Sequence edits in a minibinder against heat shock protein 15

The target was heat shock protein 15 from Cardiobacteriaceae.

Target sequence: MSDHDSVRLDQWLWAARFYKTRALAKAAIENGQVLVNDQRAKPARTLKPGDRLHIDKHGAQIYDLIVEKSEAKRVAAPVAQTYYQETADSIARRSELQAQQRAARELVQYPERRPDKRDRRQIRAFRHGGE

Starting binder sequence: QRETEAERVIRAAFQRLRASVARAYERRMRRLLRELRRAGGDPRRRARVRRQARRLTRLYERIQRQLQRDEEQTLARHRRVEALLERFRRSAQQ

Backbone model:
């Protein structure tokens, strides 16, 4: 039996630090950016441990997680991470995309051309002080 | 120390990313090597293209080092969260 202080989806998202305010969390839910067990939900939806959340924030911030604690208190980020367990695929996807975007920004000023085997040999030689 | 399946998934993602960045570097170096050949015997143009190639290579090496650090930080954070969750679950059982 869950405790009697049920936790609303909008409050939980704020408490777990996915949104800076409950108003932002409520707006995201109403905009279809948050799914509970693969379905759209209302901000008042009661969460329980074991519920699956899909949170689509803008950009590269897509989270897939399982609720661990139905808590209402907003806490510091390391403690908030105990409120849920993010799947390994979700962690990997976010980290990879963020790093890919950073690398792409740094390389944008250099034009591309597809290399062949000769080019790869020359590139390796250049890196090691050759031609 | 024993590596979990979640850690293997994270490592595989960063390995794919490092390979992707290596390919992007190769494509850009291919262009510069063509420019070097087109410069022929013009020493000023050759020197300029070689400087560009060295800068690109240093940038690539910096990016790869940062990706290694990003991977280690991601794994460290994941391990800390897993340890905290395990400690919490044990406390809740008592």
């Amino acid at each position: 039996m869950s405790d009697h202080d049920s936790v609303r989806l909008d409050q939980w998202l704020w408490a777990a630090r996915f949104y800076k305010t409950r108003a932002l969390a409520k707006a995201a839910i109403e905009n279809g950016q948050v799914l509970v067990n693969d379905q759209r939900a209302k901000p008042a939806r009661t969460l329980k441990p074991g519920d699956r959340l899909h949170i689509d924030k803008h950009g590269a911030q897509i989270y897939d997680l399982i609720v661990e604690k139905s808590e209402a208190k907003r806490v510091a980020a390391p403690v908030a991470q105990t409120y849920y367990q993010e799947t390994a695929d979700s962690i990997a996807r976010r980290s990879e995309l963020q790093a890919q975007q950073r690398a792409a920004r740094e390389l944008v000023q250099y034009p591309e051309r597809r290399p062949d085997k000769r080019d790869r040999r020359q590139i390796r030689a250049f890196r090691h002080g050759g031609e | 120390q024993r590596e979990t399946e979640a850690e293997r998934v994270i490592r595989a993602a960063f390995q794919r990313l490092r390979a992707s960045v290596a390919r992007a570097y190769e494509r850009r170096m291919r262009r510069l090597l063509r420019e070097l050949r087109r410069a022929g015997g013009d020493p000023r143009r050759r020197a300029r293209v070689r400087r560009q190639a060295r800068r690109l290579t240093r940038l690539y090496e910096r990016i790869q080092r940062q990706l290694q650090r990003d991977e280690e930080q991601t794994l460290a954070r994941h391990r800390r969260v897993e340890a905290l969750l395990e400690r919490f679950r044990r406390s809740a059982q008592q």

All structures and changes in binding were predicted computationally, not measured in the laboratory.

Carrying Arg34Glu + Gln52Arg + Glu82Gln, the binder was predicted to bind the target less readily. Binder Arg34, in the first helix, had rested against target Arg113 despite their like charges, and glutamate formed no lasting contact in its place. In the second helix, position 52 still grazed target Tyr110 and position 82 kept its hydrogen bond to target Gln85. Binder Arg28 lost a hydrogen bond to the target Tyr110 backbone, which may have outweighed a new salt bridge from binder Arg31 to target Glu112.

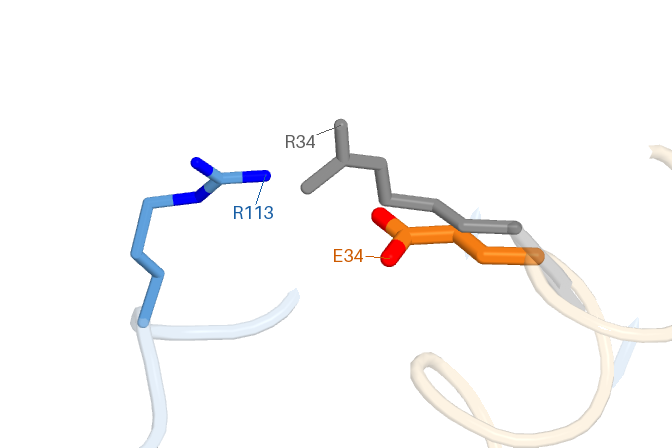
Arg34Glu near target Arg113, with the old side chain in gray, the new one in orange and target residues in blue. Each close-up shows one of several predicted models, with close polar atoms joined by dashes; a bond that most other predictions lack is treated as absent in the text.

With Val9Phe + Phe88Val, the binder was expected to bind far less tightly than the parent sequence, still the starting design, and had no reliable placement. Binder Val9 had packed against target Ala88 and Asp89, and binder Phe88 against target Lys69. A ring may have crowded the first site, or valine fallen short of the second.

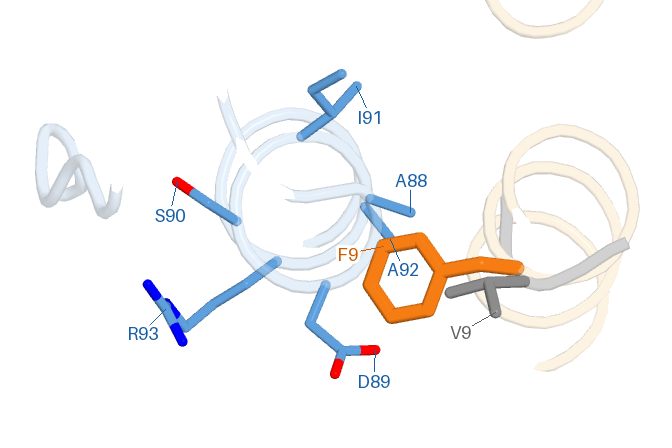
Val9Phe overlaid on the parent pose, beside target Ala88, Asp89 and Ala92.

Ile10Phe + Leu17Gln was a large predicted setback, leaving the binding mode uncertain. Binder Ile10 had contacted target Ile91, while binder Leu17 lay against Glu96, Ala99 and Gln100 on the same target helix. Added bulk at one position or polarity at the other plausibly disturbed this packing.

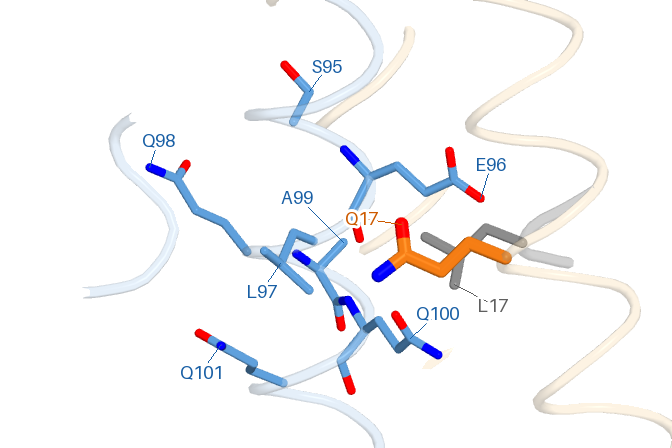
Leu17Gln overlaid on the parent pose, beside target Glu96, Ala99 and Gln100.

The Tyr60Met + Gln66Glu variant was predicted to bind much less readily, with no dependable pose. Binder Tyr60 and Gln66, both in the second helix, had only brushed target Arg127 and Arg102, respectively. Such light contacts did not explain the loss, particularly as glutamate might have paired with the arginine.

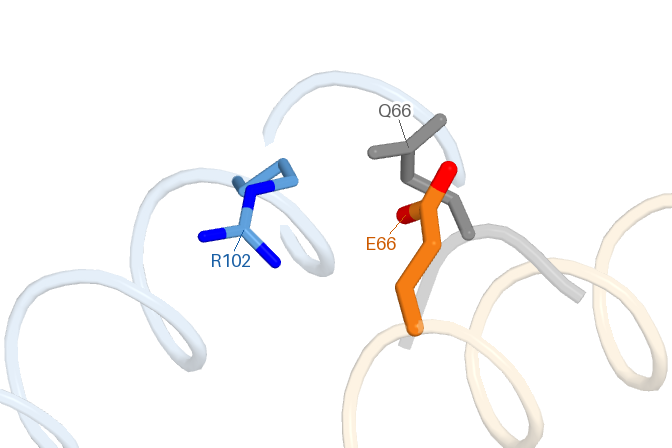
Gln66Glu near target Arg102.

With Tyr25Phe + Gln66Glu + Arg77Asn, expected binding was again far weaker and the pose unresolved. Binder Tyr25, which had packed on target Ile123 and Arg127, lost only its hydroxyl, and binder Arg77 had scarcely reached target Gln81. Gln66Glu was shared with the preceding variant, making it a suspect, although it was never tested alone.

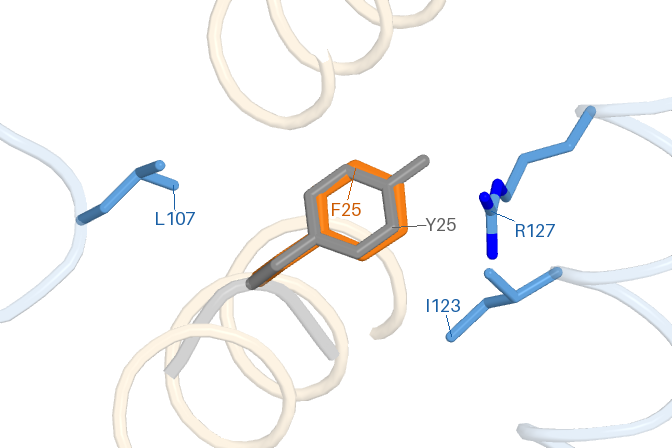
Tyr25Phe with target Leu107, Ile123 and Arg127.

For Arg28Leu + Ile63Tyr, the prediction was a major setback without a credible complex. Binder Arg28 had hydrogen-bonded to the backbone of target Leu107 and Tyr110 and formed a salt bridge with target Glu112, none of which a leucine side chain can do. Tyrosine may also have been too large where binder Ile63 had fitted against target Glu106 and Leu107.

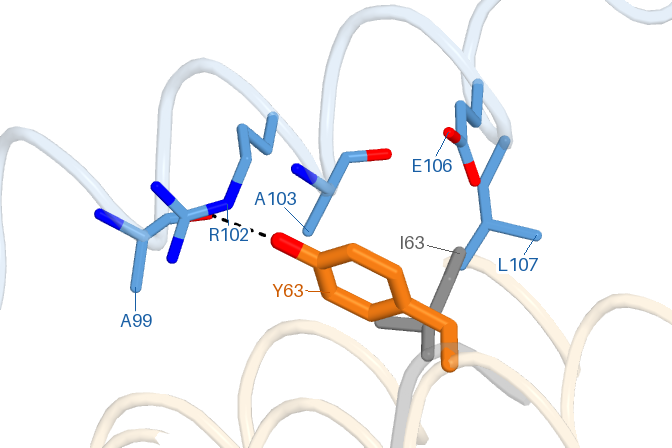
Ile63Tyr near target Ala103, Glu106 and Leu107.

Bearing Arg16Tyr + Leu17Tyr + Arg30Asn, the binder was predicted to engage the target far less readily and could not be placed with confidence. Binder Arg16 and Arg30 had formed salt bridges with target Glu96 and Asp119, respectively. The edits removed both positive charges and put a bulky ring at the Leu17 packing site, any of which could have contributed.

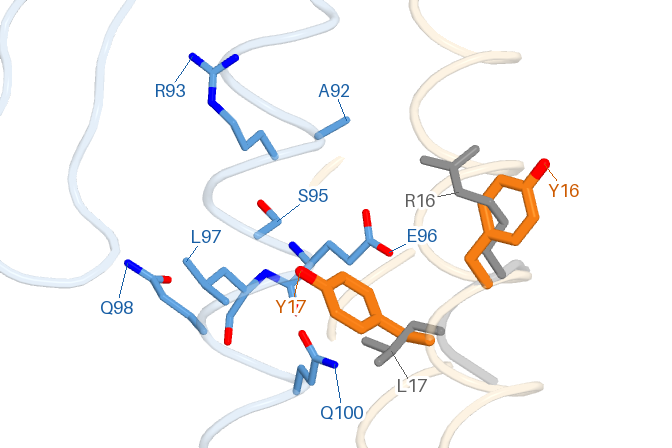
Arg16Tyr and Leu17Tyr overlaid on the parent pose, beside target Ala92, Glu96 and Gln100.

With Arg37His + Asp70Ser, the binder was expected to bind much less tightly, and its position became uncertain. Binder Arg37 had sat near the like-charged target Arg118, so replacing it was not obviously costly. The likelier cause was the loss of binder Asp70, whose salt bridge to target Arg102 a short, neutral serine could not reproduce.

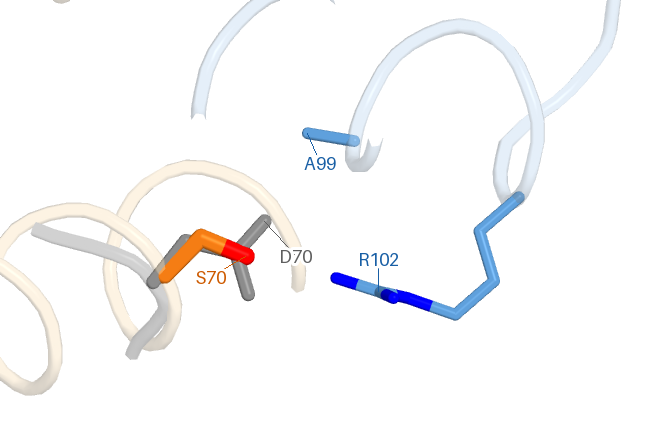
Asp70Ser near target Ala99 and Arg102.

Leu17Phe + Leu67Phe + Val81Ile amounted to a large predicted setback, with no trustworthy pose. All three edits enlarged hydrophobic side chains: binder Leu17 and Leu67 had bordered target Ala99, the latter only lightly, and binder Val81 had packed on target Gln81. The result suggested little spare room at one or more of these sites.

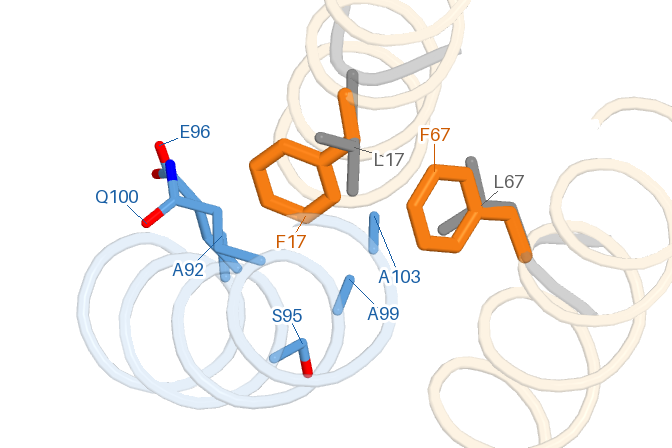
Leu17Phe and Leu67Phe near target Glu96, Ala99, Gln100 and Ala103.

Given Arg16Lys + Leu59Lys + Arg89Lys, the binder was predicted to bind far less readily and lacked a well-defined pose. Lysine preserved the charges with which binder Arg16 and Arg89 had paired with target Glu96 and Glu68, but not arginine's reach or geometry. At binder position 59, it placed a charge where leucine had packed on target Glu106 and Leu107, a plausible additional penalty.

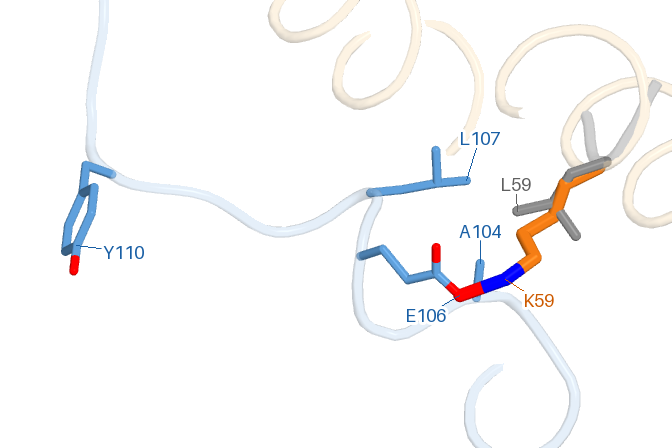
Leu59Lys near target Glu106, Leu107 and Tyr110.

With Val9Ile + Thr74Val, the binder was expected to bind more tightly, and this variant became the parent sequence. Binder Ile9 kept the contacts with target Ala88 and Asp89, Val74 remained at the edge of target Ile91 and Ser95, and binder Tyr60 now packed on target Arg127. Modest increases in hydrophobicity may have suited this target helix better than the earlier ring at position 9.

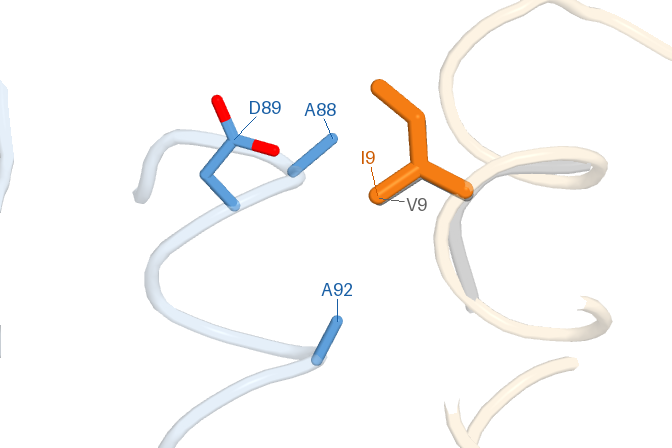
Val9Ile with target Ala88, Asp89 and Ala92.

Gln66Asn + Phe88Leu was a neutral change in the prediction and was not retained. The shorter Asn66 lost the binder's slight contact with target Arg102, while Leu88 kept target Thr82 but no longer reached target Lys69. Neither lost contact appeared essential.

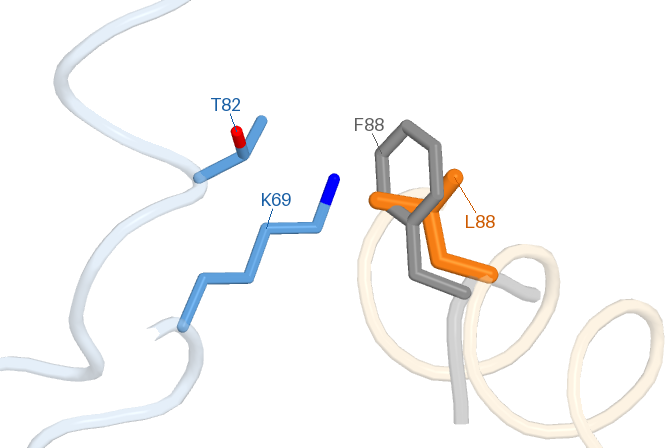
Phe88Leu with target Lys69 and Thr82.

Carrying Arg16Gln + Glu26Lys, the binder was predicted to bind much less readily, in a shifted pose. Binder Gln16 lost the salt bridge to target Glu96. Binder Glu26 had paired with target Arg120 and packed on target Pro115 and Ile123, whereas lysine made no stable contact, possibly because the arginine repelled it. The salt bridge from binder Arg27 to target Glu112 also disappeared.

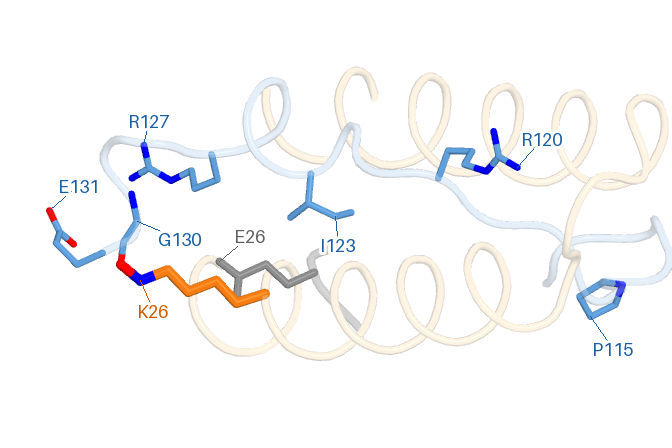
Glu26Lys near target Pro115, Arg120 and Ile123.

With Arg50Gln + Leu56Arg, the binder was expected to bind about as tightly, so the parent sequence stood. Binder position 50 lost a salt bridge to target Glu131, and Arg56 only skimmed target Tyr110, on which leucine had packed. The pose moved, bringing binder Leu67 onto target Ala99 and binder Val74 onto target Ser95, which may have offset the losses.

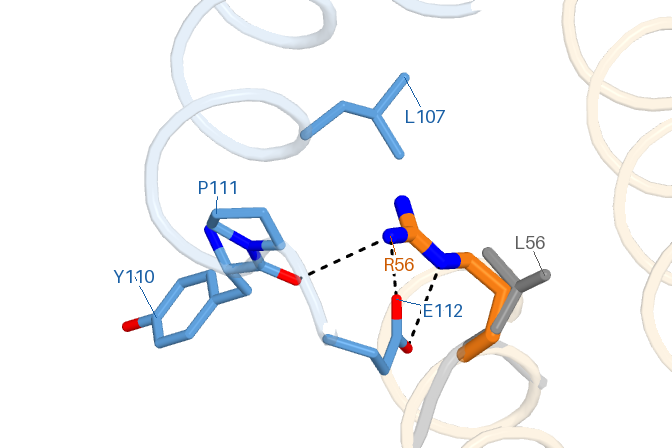
Leu56Arg near target Leu107, Tyr110 and Glu112, with the parent binder overlaid on the new pose.

Ala13Pro + Arg77Asn was a predicted improvement and was carried forward. Binder Pro13 packed on target Ala92 and Glu96, as alanine had, and Asn77 still only grazed target Gln81. Binder Ile10 gained contact with target Ala88, and binder Arg89 a hydrogen bond to target Gln85. Proline usually strains a helix, but may here have adjusted its fit. Arg77Asn was evidently tolerable in this background, despite its presence in an earlier setback.

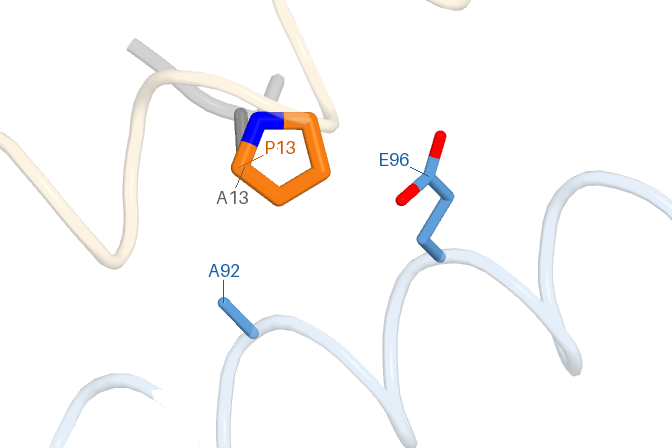
Ala13Pro with target Ala92 and Glu96.

With Gln52Arg + Gln66Asn + Leu85Arg added, the binder was predicted to bind more readily, and all three edits were kept. Binder Leu85 had packed on target Glu68, Thr82 and Gln85. Arginine instead formed a salt bridge with Glu68 and hydrogen bonds to Gln85 and the backbone of target Gln81 and Tyr84. The pose shifted, and binder Asn66 hydrogen-bonded to target Glu106, while Arg52 made no persistent contact. Since the other two edits had appeared before in variants that did not improve, the polar network of Arg85 was the likeliest contributor, though it was not isolated.

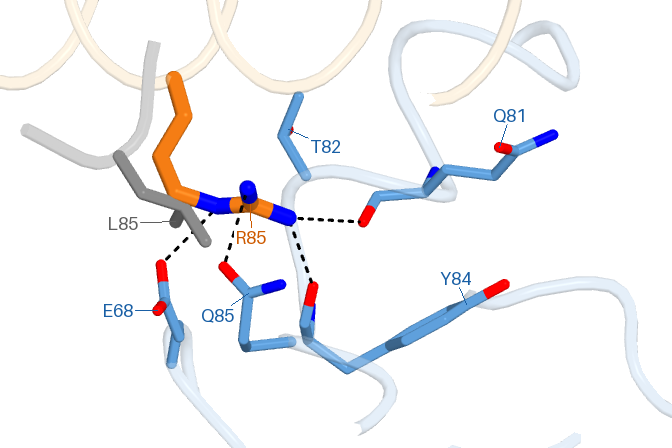
Leu85Arg with target Glu68, Gln81, Thr82, Tyr84 and Gln85.

The best design was therefore Val9Ile + Ala13Pro + Gln52Arg + Gln66Asn + Thr74Val + Arg77Asn + Leu85Arg. It had a confidently modelled interface and was predicted to bind far better than the starting design.

Final binder sequence: QRETEAERIIRAPFQRLRASVARAYERRMRRLLRELRRAGGDPRRRARVRRRARRLTRLYERIQRNLQRDEEQVLANHRRVEALRERFRRSAQQ

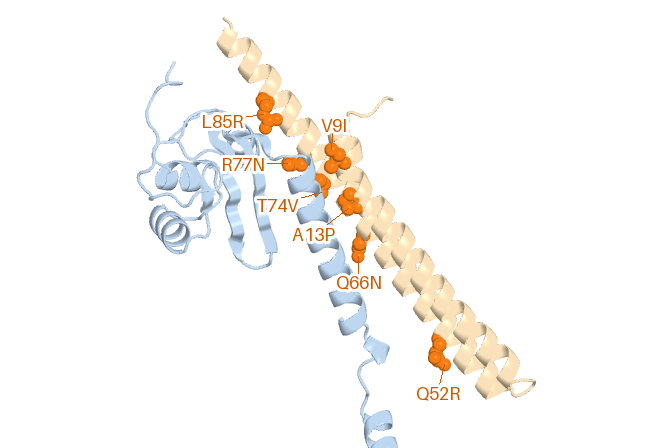
The final complex, with the target in pale blue, the binder in pale orange and side chains differing from the start as orange spheres.

Overall, the predictions favored compact nonpolar side chains along the target helix from Ala88 to Leu107, supplied by binder Ile9, Ile10, Pro13, Leu17, Leu59 and Ile63, alongside the existing Phe14 and Tyr60. Salt bridges flanked this packing, joining binder Arg16, Arg62 and Asp70 to target Glu96, Glu106 and Arg102, respectively. At a second patch, the predictions favored arginine at binder position 85, facing target Glu68 and nearby backbone, with hydrophobic residues at 81, 84 and 88 against target Pro78 to Thr82. Early contacts with the target beyond Tyr110 were absent from the final interface.

The predictions disfavored variants with new aromatic rings at binder positions 9, 10, 17 or 63, any tested replacement of Arg16, Leu17 or Asp70, lysine at 59, or glutamate at 66. Because every variant combined edits, these preferences remained inferences.